Scientist: A histidine stands out at this site, on a helix just ahead of a short loop. The target is a carrier domain-containing protein from Hyphomonadaceae, and the binder is an antibody Fv.

The target sequence is: MSAREDRLSDIRMIVAHAIGLTPADMADEVDLLTTFTADWREIGTAITRIEEKYRVSIPMDEVGKNPTILSIYRATTHHANWPE

The starting binder is: VH: DVQLQESGPSLVKPSQTLSLTCSVTGDSVTSAGWSWIRKFPGNRLEYMGYVLSPELIYYNPSLKSRISITRDTSKNQYYLDLNSVTTEDTATYYCANFRRDYWGQGTLVTVSA VL: DIVLTQSPATLSVTPGNSVSLSCRASQSVDEFLHWYQQKSHESPRLLIKYATERHSGIPSRFSGSGSGTDFTLSINSVETEDFGMYFCQQRLDIPLTFGGGTKLEIK

The two are predicted to dock like this:
Amino acid sequence: MSAREDRLSDIRMIVAHAIGLTPADMADEVDLLTTFTADWREIGTAITRIEEKYRVSIPMDEVGKNPTILSIYRATTHHANWPE
Amino acid sequence: DVQLQESGPSLVKPSQTLSLTCSVTGDSVTSAGWSWIRKFPGNRLEYMGYVLSPELIYYNPSLKSRISITRDTSKNQYYLDLNSVTTEDTATYYCANFRRDYWGQGTLVTVSA
Amino acid sequence: DIVLTQSPATLSVTPGNSVSLSCRASQSVDEFLHWYQQKSHESPRLLIKYATERHSGIPSRFSGSGSGTDFTLSINSVETEDFGMYFCQQRLDIPLTFGGGTKLEIK
């Protein structure tokens, strides 16, 4: 099991719980605001938990105006300097 | 104030297609989470499929070749079609939404010659 | 598929006593284990989400514990309206699966 797969799985779990869903309810490339009707407060909670876990700072504008699990993962990868 | 109601035949013959309708009030079928679940005699529950996104509907692999879930946004309904049924498809069928724990009342469908 | 094994299959209890129902997963589901109640002639009703969090409107006599593979639903001071079926469900990975259920019945 790769570190990349583990990290993406962890981010999926954090985001799902923060917005009141579960990982099996979600797809990584789907818009959290429109399809899953999350609000920015819930997304902010997810980002805060990710920041605490990985000890990084993630500006909210880097998750995009249409946030997804993948966009949050990419922003996290960038600020954590994770390989690839 | 969200309500789900299943409708359709209570008796279907083997080899036919089982078709059910879920009518939704108080929410829109264009969002995610609209699903079909069935409960077999003996109390075993099975997720049949659900809408993950507007373009992606998940089907349980055990039903993959026989199941179809569709929606009609103008009527605010979604549908189950299960092809080539056998007596082993006899069950109570529920429509439901995972996100808010809304369930229909269930409809018993018996598959019998 | 992730298999959920519930025990006991049937649990007889006198109202007022407390009970615990077990759910064991074939692999870790982290906190993504939910509990449902289904009374006769009714639809399932969500009781506990994320292993430990009571759903809105659920009485405080219901509580959940556990994470990973071993989970427990506890009912303090069972009331007559609590008799029926209890199912655990994992929501970590597809296909979503349910346990086989525990029937709670009057002793």

Colleague: That is target His17. Numbering runs sequentially along each chain, and residues without a heavy-chain or light-chain label are the target's. All structures and outcomes here come from a model: plausible, but unmeasured. Each trial is compared with the template, the best design so far.

Scientist: Heavy-chain Arg99 touches Leu21 and Phe36 and hydrogen-bonds to Thr37 and the Phe36 backbone. Light-chain Leu92 rests on Met13 and Pro23. Should I prioritize heavy-chain arginine 99 to lysine with light-chain leucine 92 to tyrosine?

Colleague: No, predicted binding falls sharply. The model cannot place this variant reliably, and either swap could be responsible.

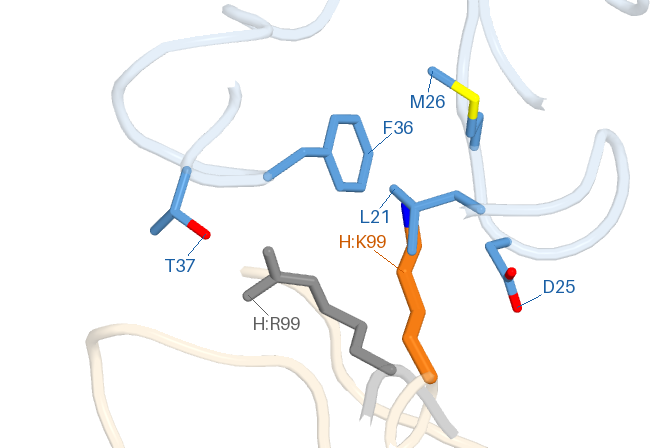
Heavy-chain arginine 99 to lysine, overlaid on the template's pose near Phe36 and Thr37, with the old side chain gray, the new one orange and target residues blue. The close-ups each come from a single predicted structure, whose polar contacts are dashed; the description keeps to bonds found in a majority of the models.

Scientist: Heavy-chain Ser53 touches Val30, and light-chain Phe32 lies against Met13, His17, Thr22 and Pro23. Would heavy-chain serine 53 to glycine with light-chain phenylalanine 32 to alanine be preferred?

Colleague: No, the template is predicted to bind far better. No dependable pose emerges. Losing the ring probably leaves a hollow, though the glycine may also contribute.

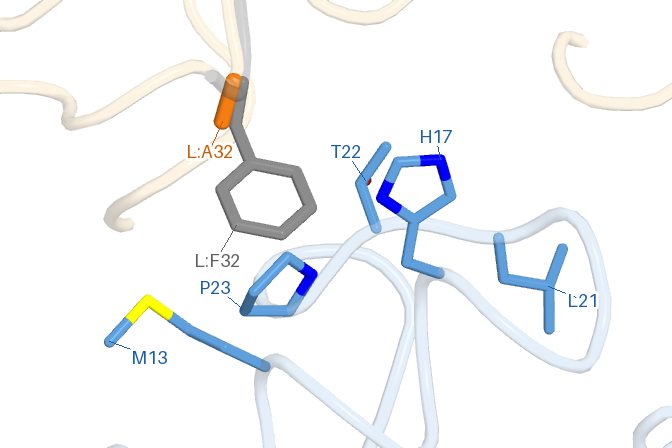
Light-chain phenylalanine 32 to alanine, overlaid on the template's pose near Met13, His17 and Pro23.

Scientist: Heavy-chain Leu52 touches Asp25. Does heavy-chain leucine 52 to tyrosine, with heavy-chain arginine 99 to valine, improve affinity?

Colleague: No, predicted affinity drops steeply. The pose is too uncertain to separate their effects.

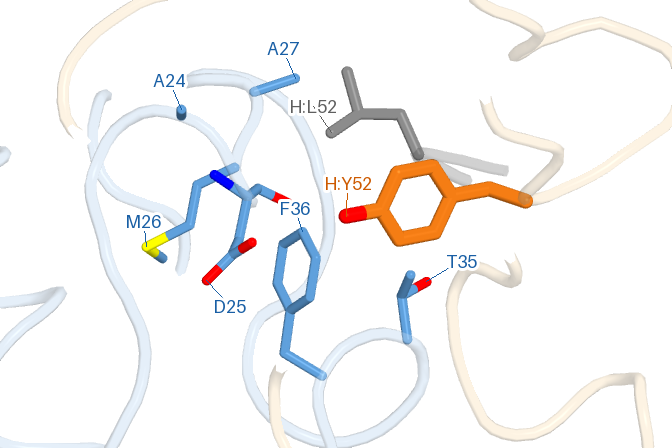
Heavy-chain leucine 52 to tyrosine, overlaid on the template's pose near Asp25 and Phe36.

Scientist: Should I prioritize heavy-chain arginine 99 to valine alone?

Colleague: No, computed binding falls heavily, again without a trustworthy pose. Valine is short and its side chain cannot hydrogen-bond, so it presumably loses the hold on Phe36 and Thr37.

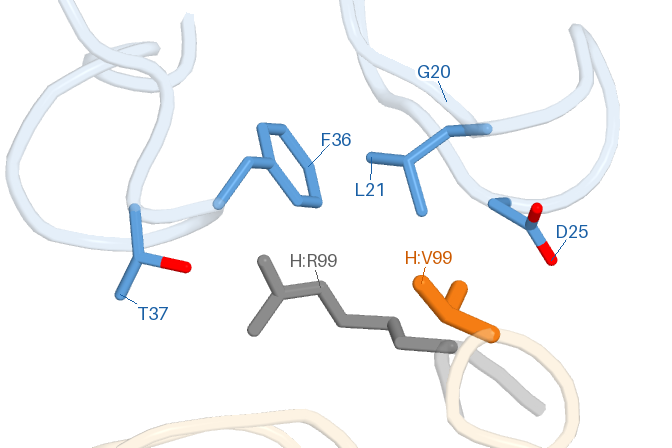
Heavy-chain arginine 99 to valine, overlaid on the template's pose near Leu21, Phe36 and Thr37.

Scientist: Heavy-chain Ser31 grazes Thr35, and heavy-chain Tyr50 hydrogen-bonds to the Ala24 backbone. Would heavy-chain serine 31 to threonine with heavy-chain tyrosine 50 to phenylalanine be preferred?

Colleague: No, neither design is predicted to bind better. The threonine meets Thr37, and the phenylalanine trades the Ala24 bond for contact with Asp25. Heavy-chain Ala32 gains a backbone bond to Thr35, while heavy-chain Arg99 loses its Phe36 bond. Gains and losses may cancel, and the template stays.

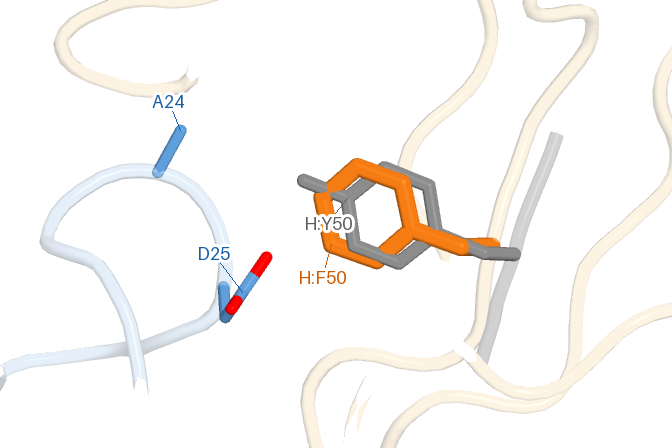
Heavy-chain tyrosine 50 to phenylalanine, beside Ala24 and Asp25.

Scientist: Heavy-chain Gly33 has no lasting contact. Does heavy-chain glycine 33 to leucine, with heavy-chain tyrosine 50 to arginine at that Ala24 bond, improve affinity?

Colleague: Yes, predicted affinity improves, and this becomes the template. The leucine reaches Leu21 and Asp25, apparently filling empty space, and the arginine keeps the Ala24 bond. Heavy-chain Arg99 adds backbone bonds to Ile19 and Thr37. This trial cannot divide the credit.

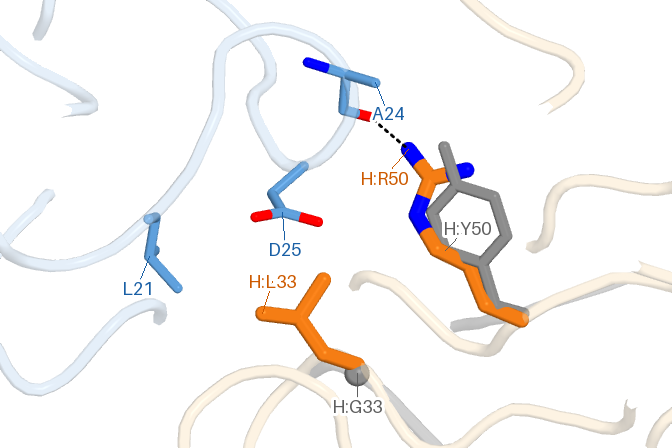
Heavy-chain tyrosine 50 to arginine and glycine 33 to leucine, beside Leu21, Ala24 and Asp25.

Scientist: Light-chain Arg91 touches Thr22, bonds through its backbone to Thr22 and Ala24, and forms a salt bridge with Asp25. Should I prioritize light-chain arginine 91 to isoleucine with heavy-chain arginine 99 to valine?

Colleague: No, modelled binding falls sharply. The isoleucine keeps only contact with Thr22, and the valine just brushes Gly20. Heavy-chain Arg50 takes up the Asp25 salt bridge, which seemingly cannot replace the lost hydrogen bonds.

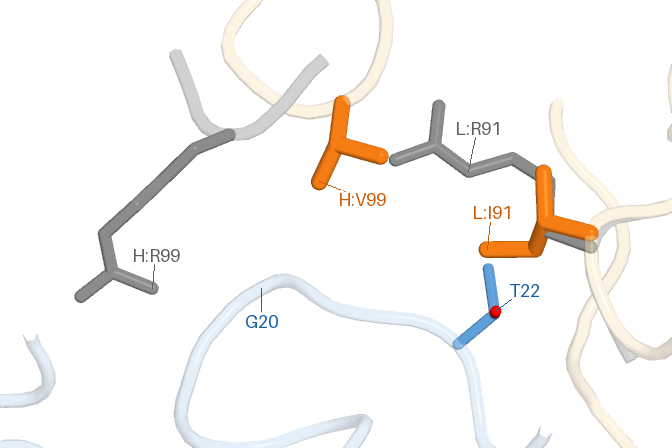
Heavy-chain arginine 99 to valine and light-chain arginine 91 to isoleucine near Gly20 and Thr22, with the old binder overlaid on the new pose.

Scientist: Heavy-chain Arg99 now bonds to Ile19, Phe36 and Thr37. Would heavy-chain arginine 99 to lysine alone be preferred?

Colleague: No, predicted binding is about equal, so the arginine stays. Lysine keeps the Leu21 contact and the Phe36 backbone bond, suggesting that a long, positive donor suffices. That casts suspicion on light-chain Tyr92 in the first trial, although the template differed.

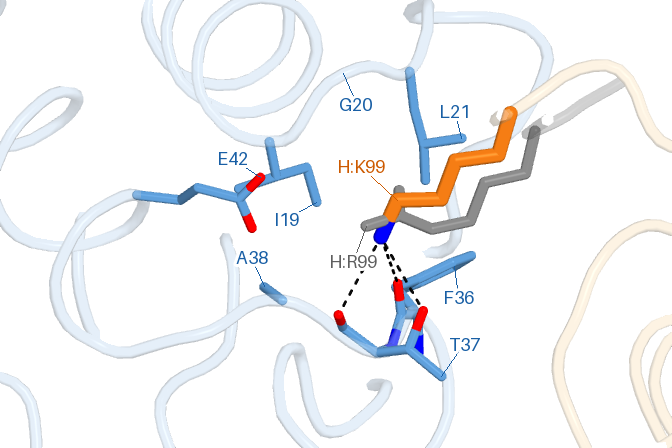
Heavy-chain arginine 99 to lysine, beside Ile19, Leu21, Phe36 and Thr37.

Scientist: Heavy-chain Ala32, in the first binding loop, touches Thr35 and Phe36. Does heavy-chain alanine 32 to proline improve affinity?

Colleague: Yes, computed affinity improves, and the proline is carried forward. It sits against Phe36, while heavy-chain Leu52 gains contact with Thr35. Proline restricts the backbone, so it may steady the loop against the aromatic ring.

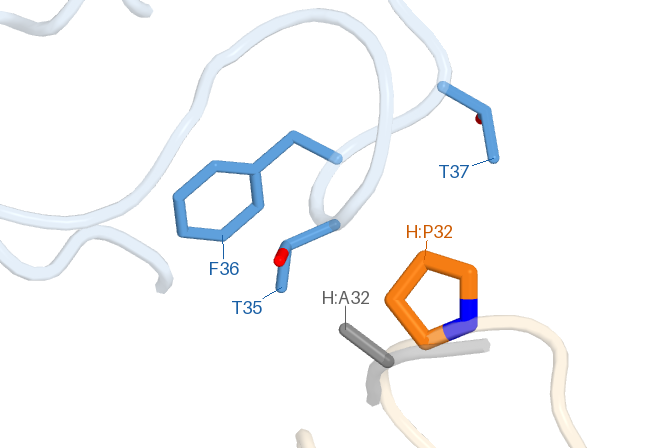
Heavy-chain alanine 32 to proline, beside Thr35, Phe36 and Thr37.

Scientist: Heavy-chain Leu33 touches Leu21 and Asp25. Should I prioritize taking heavy-chain leucine 33 to glycine again?

Colleague: No, predicted binding falls. Glycine makes no steady contact, and a new salt bridge from heavy-chain Arg50 to Asp25 does not compensate. The leucine itself therefore helps in this template, probably by filling space.

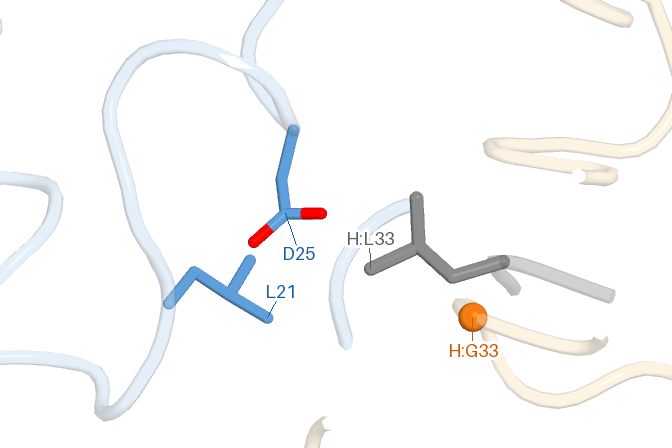
Heavy-chain leucine 33 to glycine, beside Leu21 and Asp25.

Scientist: Light-chain Tyr50 lies against His17 and Leu21 and bonds to the Gly20 and Leu21 backbone. Would light-chain tyrosine 50 to arginine with heavy-chain arginine 99 to histidine be preferred?

Colleague: No, the template is expected to bind better. The new arginine touches only His17, and the histidine only Leu21. Both positions lose their hydrogen bonds, a likely cost, though their shares are unknown.

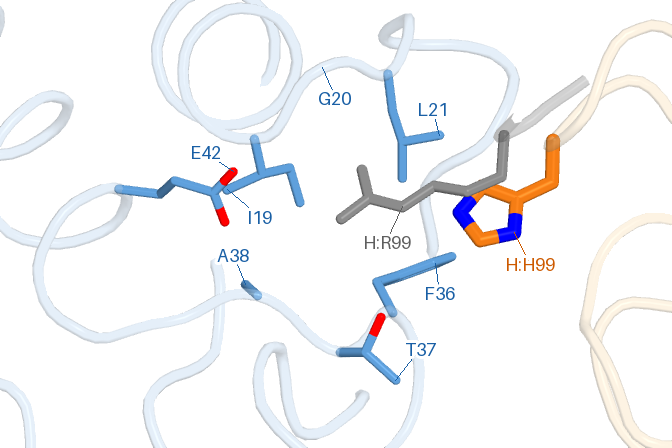
Heavy-chain arginine 99 to histidine, beside Ile19, Leu21, Phe36 and Thr37.

Scientist: Heavy-chain Leu52 now touches Thr35 and Phe36, and light-chain Phe32 still covers Met13, His17, Thr22 and Pro23. Does heavy-chain leucine 52 to phenylalanine with light-chain phenylalanine 32 to histidine improve affinity?

Colleague: No, predicted affinity drops steeply, and the model finds no convincing placement. A polar ring may suit Met13 and Pro23 poorly, or the added heavy-chain bulk may crowd the interface.

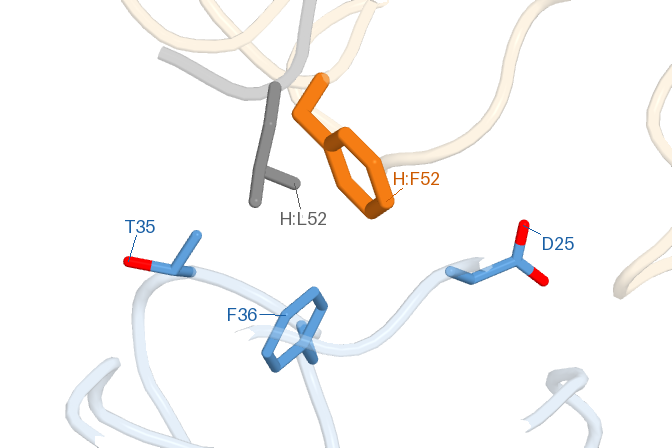
Heavy-chain leucine 52 to phenylalanine, near Asp25, Thr35 and Phe36.

Scientist: Returning to the ring against His17 and Leu21, should I prioritize light-chain tyrosine 50 to asparagine?

Colleague: No, modelled binding falls. Asparagine only skims His17 and Thr22, and light-chain Glu31 loses its hold on His17. Polarity alone seems insufficient without tyrosine's reach and flat surface.

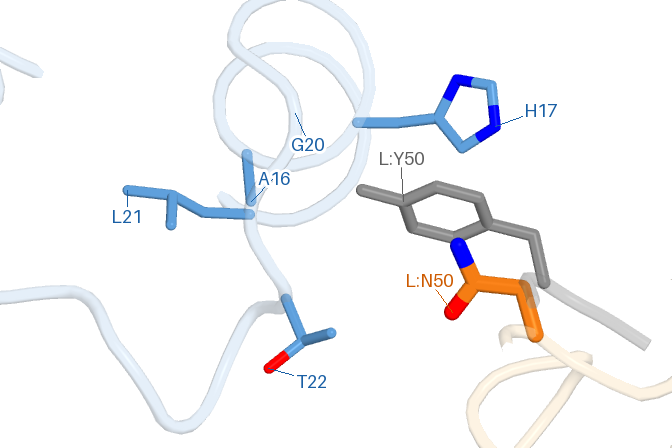
Light-chain tyrosine 50 to asparagine, beside His17, Gly20, Leu21 and Thr22.

Scientist: Light-chain Asp30 touches Met13. Would light-chain aspartate 30 to threonine be preferred?

Colleague: No, neither is predicted to bind better, so the template stays. Threonine also touches Met13, suggesting that the negative charge is dispensable.

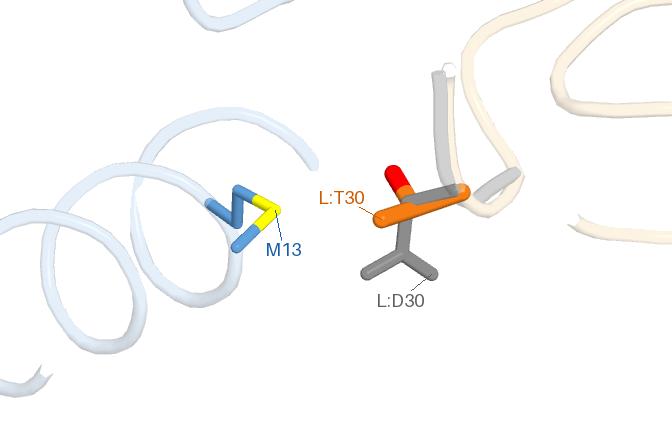
Light-chain aspartate 30 to threonine, beside Met13.

Scientist: Light-chain Arg91 still bonds to Thr22 and Ala24. Does light-chain arginine 91 to phenylalanine with heavy-chain arginine 99 to lysine improve affinity?

Colleague: No, computed affinity drops greatly. The phenylalanine touches Thr22 but loses those backbone bonds, and the lysine bonds only to Ile19. Since lysine alone is tolerated on an earlier template, the phenylalanine is the likelier cause, perhaps by displacing its loop.

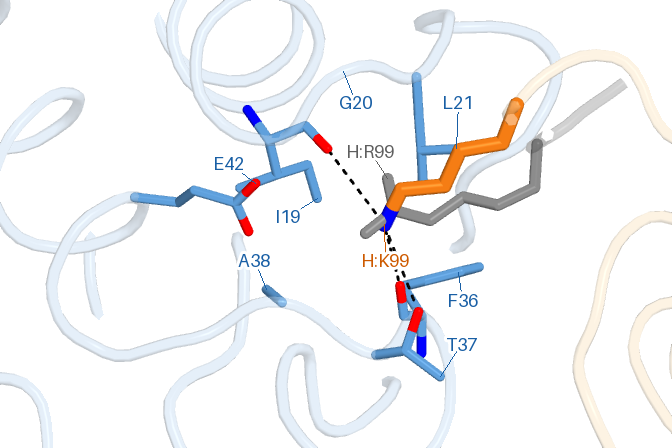
Heavy-chain arginine 99 to lysine, beside Ile19, Gly20, Phe36 and Thr37.

Scientist: Heavy-chain Leu33 and light-chain Tyr50 both touch Leu21. Should I prioritize heavy-chain leucine 33 to glutamate with light-chain tyrosine 50 to leucine?

Colleague: No, predicted binding falls sharply, with no reliable pose. Glutamate could repel Asp25, and leucine lacks a hydroxyl for bonding to the target backbone. Either may matter.

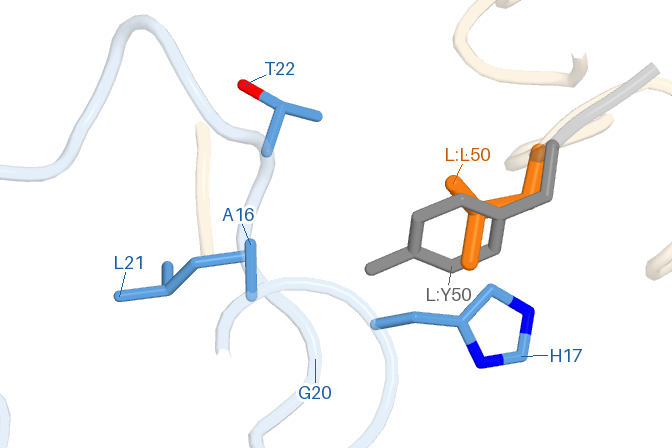
Light-chain tyrosine 50 to leucine, near His17, Gly20 and Leu21.

Scientist: Would light-chain phenylalanine 32 to tyrosine, adding a hydroxyl to the ring by Met13 and His17, be preferred?

Colleague: No, the template is predicted to bind far better. Tyrosine gains a bond to the Met13 backbone but loses His17, and heavy-chain Arg99 loses its Ile19 bond. The fit may be too tight for a hydroxyl, but these contacts hardly explain so large a drop.

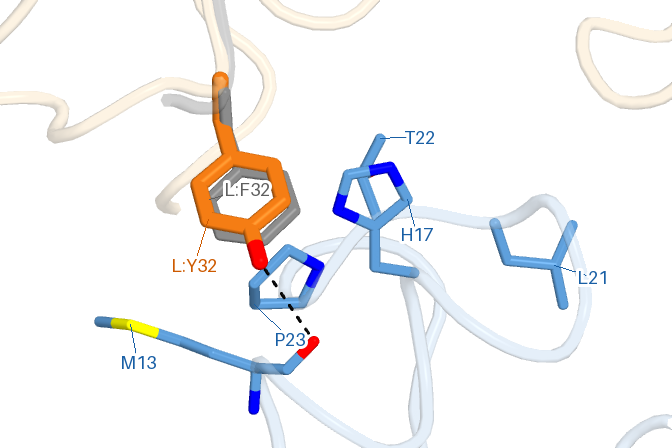
Light-chain phenylalanine 32 to tyrosine, beside Met13, His17, Thr22 and Pro23.

Scientist: Heavy-chain Leu52 touches Thr35 and Phe36, and light-chain Asp30 touches Met13. Does heavy-chain leucine 52 to histidine with light-chain aspartate 30 to tyrosine improve affinity?

Colleague: Yes, predicted affinity improves, and both swaps are kept. The tyrosine lies against Met13, while the histidine only grazes Thr35. Heavy-chain Glu55 gains contact with Val30 and heavy-chain Leu56 with Ala27, though heavy-chain Leu33 loses Leu21. Better cover for methionine or a resettled heavy-chain loop could explain the gain; neither swap is isolated.

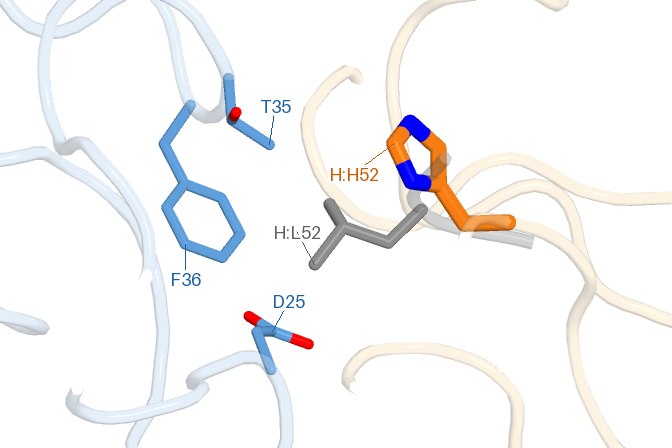
Heavy-chain leucine 52 to histidine, near Asp25, Thr35 and Phe36.

Scientist: Which design is best overall?

Colleague: That one, with a confidently modelled interface and far better predicted binding than the start. It carries heavy-chain Pro32, Leu33, Arg50 and His52, plus light-chain Tyr30.

Its sequence is: VH: DVQLQESGPSLVKPSQTLSLTCSVTGDSVTSPLWSWIRKFPGNRLEYMGRVHSPELIYYNPSLKSRISITRDTSKNQYYLDLNSVTTEDTATYYCANFRRDYWGQGTLVTVSA VL: DIVLTQSPATLSVTPGNSVSLSCRASQSVYEFLHWYQQKSHESPRLLIKYATERHSGIPSRFSGSGSGTDFTLSINSVETEDFGMYFCQQRLDIPLTFGGGTKLEIK

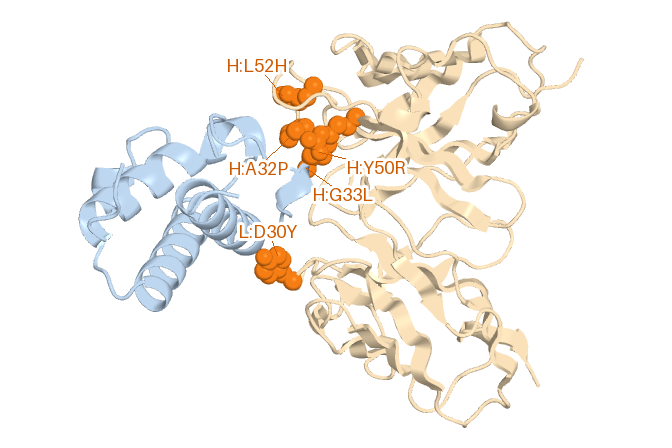
The final complex, with the target pale blue, the binder pale orange and side chains that differ from the start as orange spheres.

Scientist: So what does this target want from a binder?

Colleague: The predictions favor nonpolar cover for Met13 and Pro23, and hydrogen bonds to the exposed backbone around Gly20, Ala24 and Phe36. Light-chain Phe32 and Tyr50 carry the region around His17, with light-chain Glu31 and Glu53 bonding to that histidine. Light-chain Arg91 and Leu92 hold the stretch from Thr22 to Ala24 and are best retained, though neither is swapped alone. Heavy-chain position 99 favors a long, positive donor, arginine or lysine. Heavy-chain Pro32 suits Phe36, and heavy-chain Leu33 fills space near Asp25.

The predictions argue against valine at heavy-chain 99, glycine at heavy-chain 33, asparagine at light-chain 50 and even an added hydroxyl at light-chain 32. Hydrophobic replacements at light-chain 91 and an acidic side chain facing Asp25 also look risky, though that evidence comes only from paired swaps.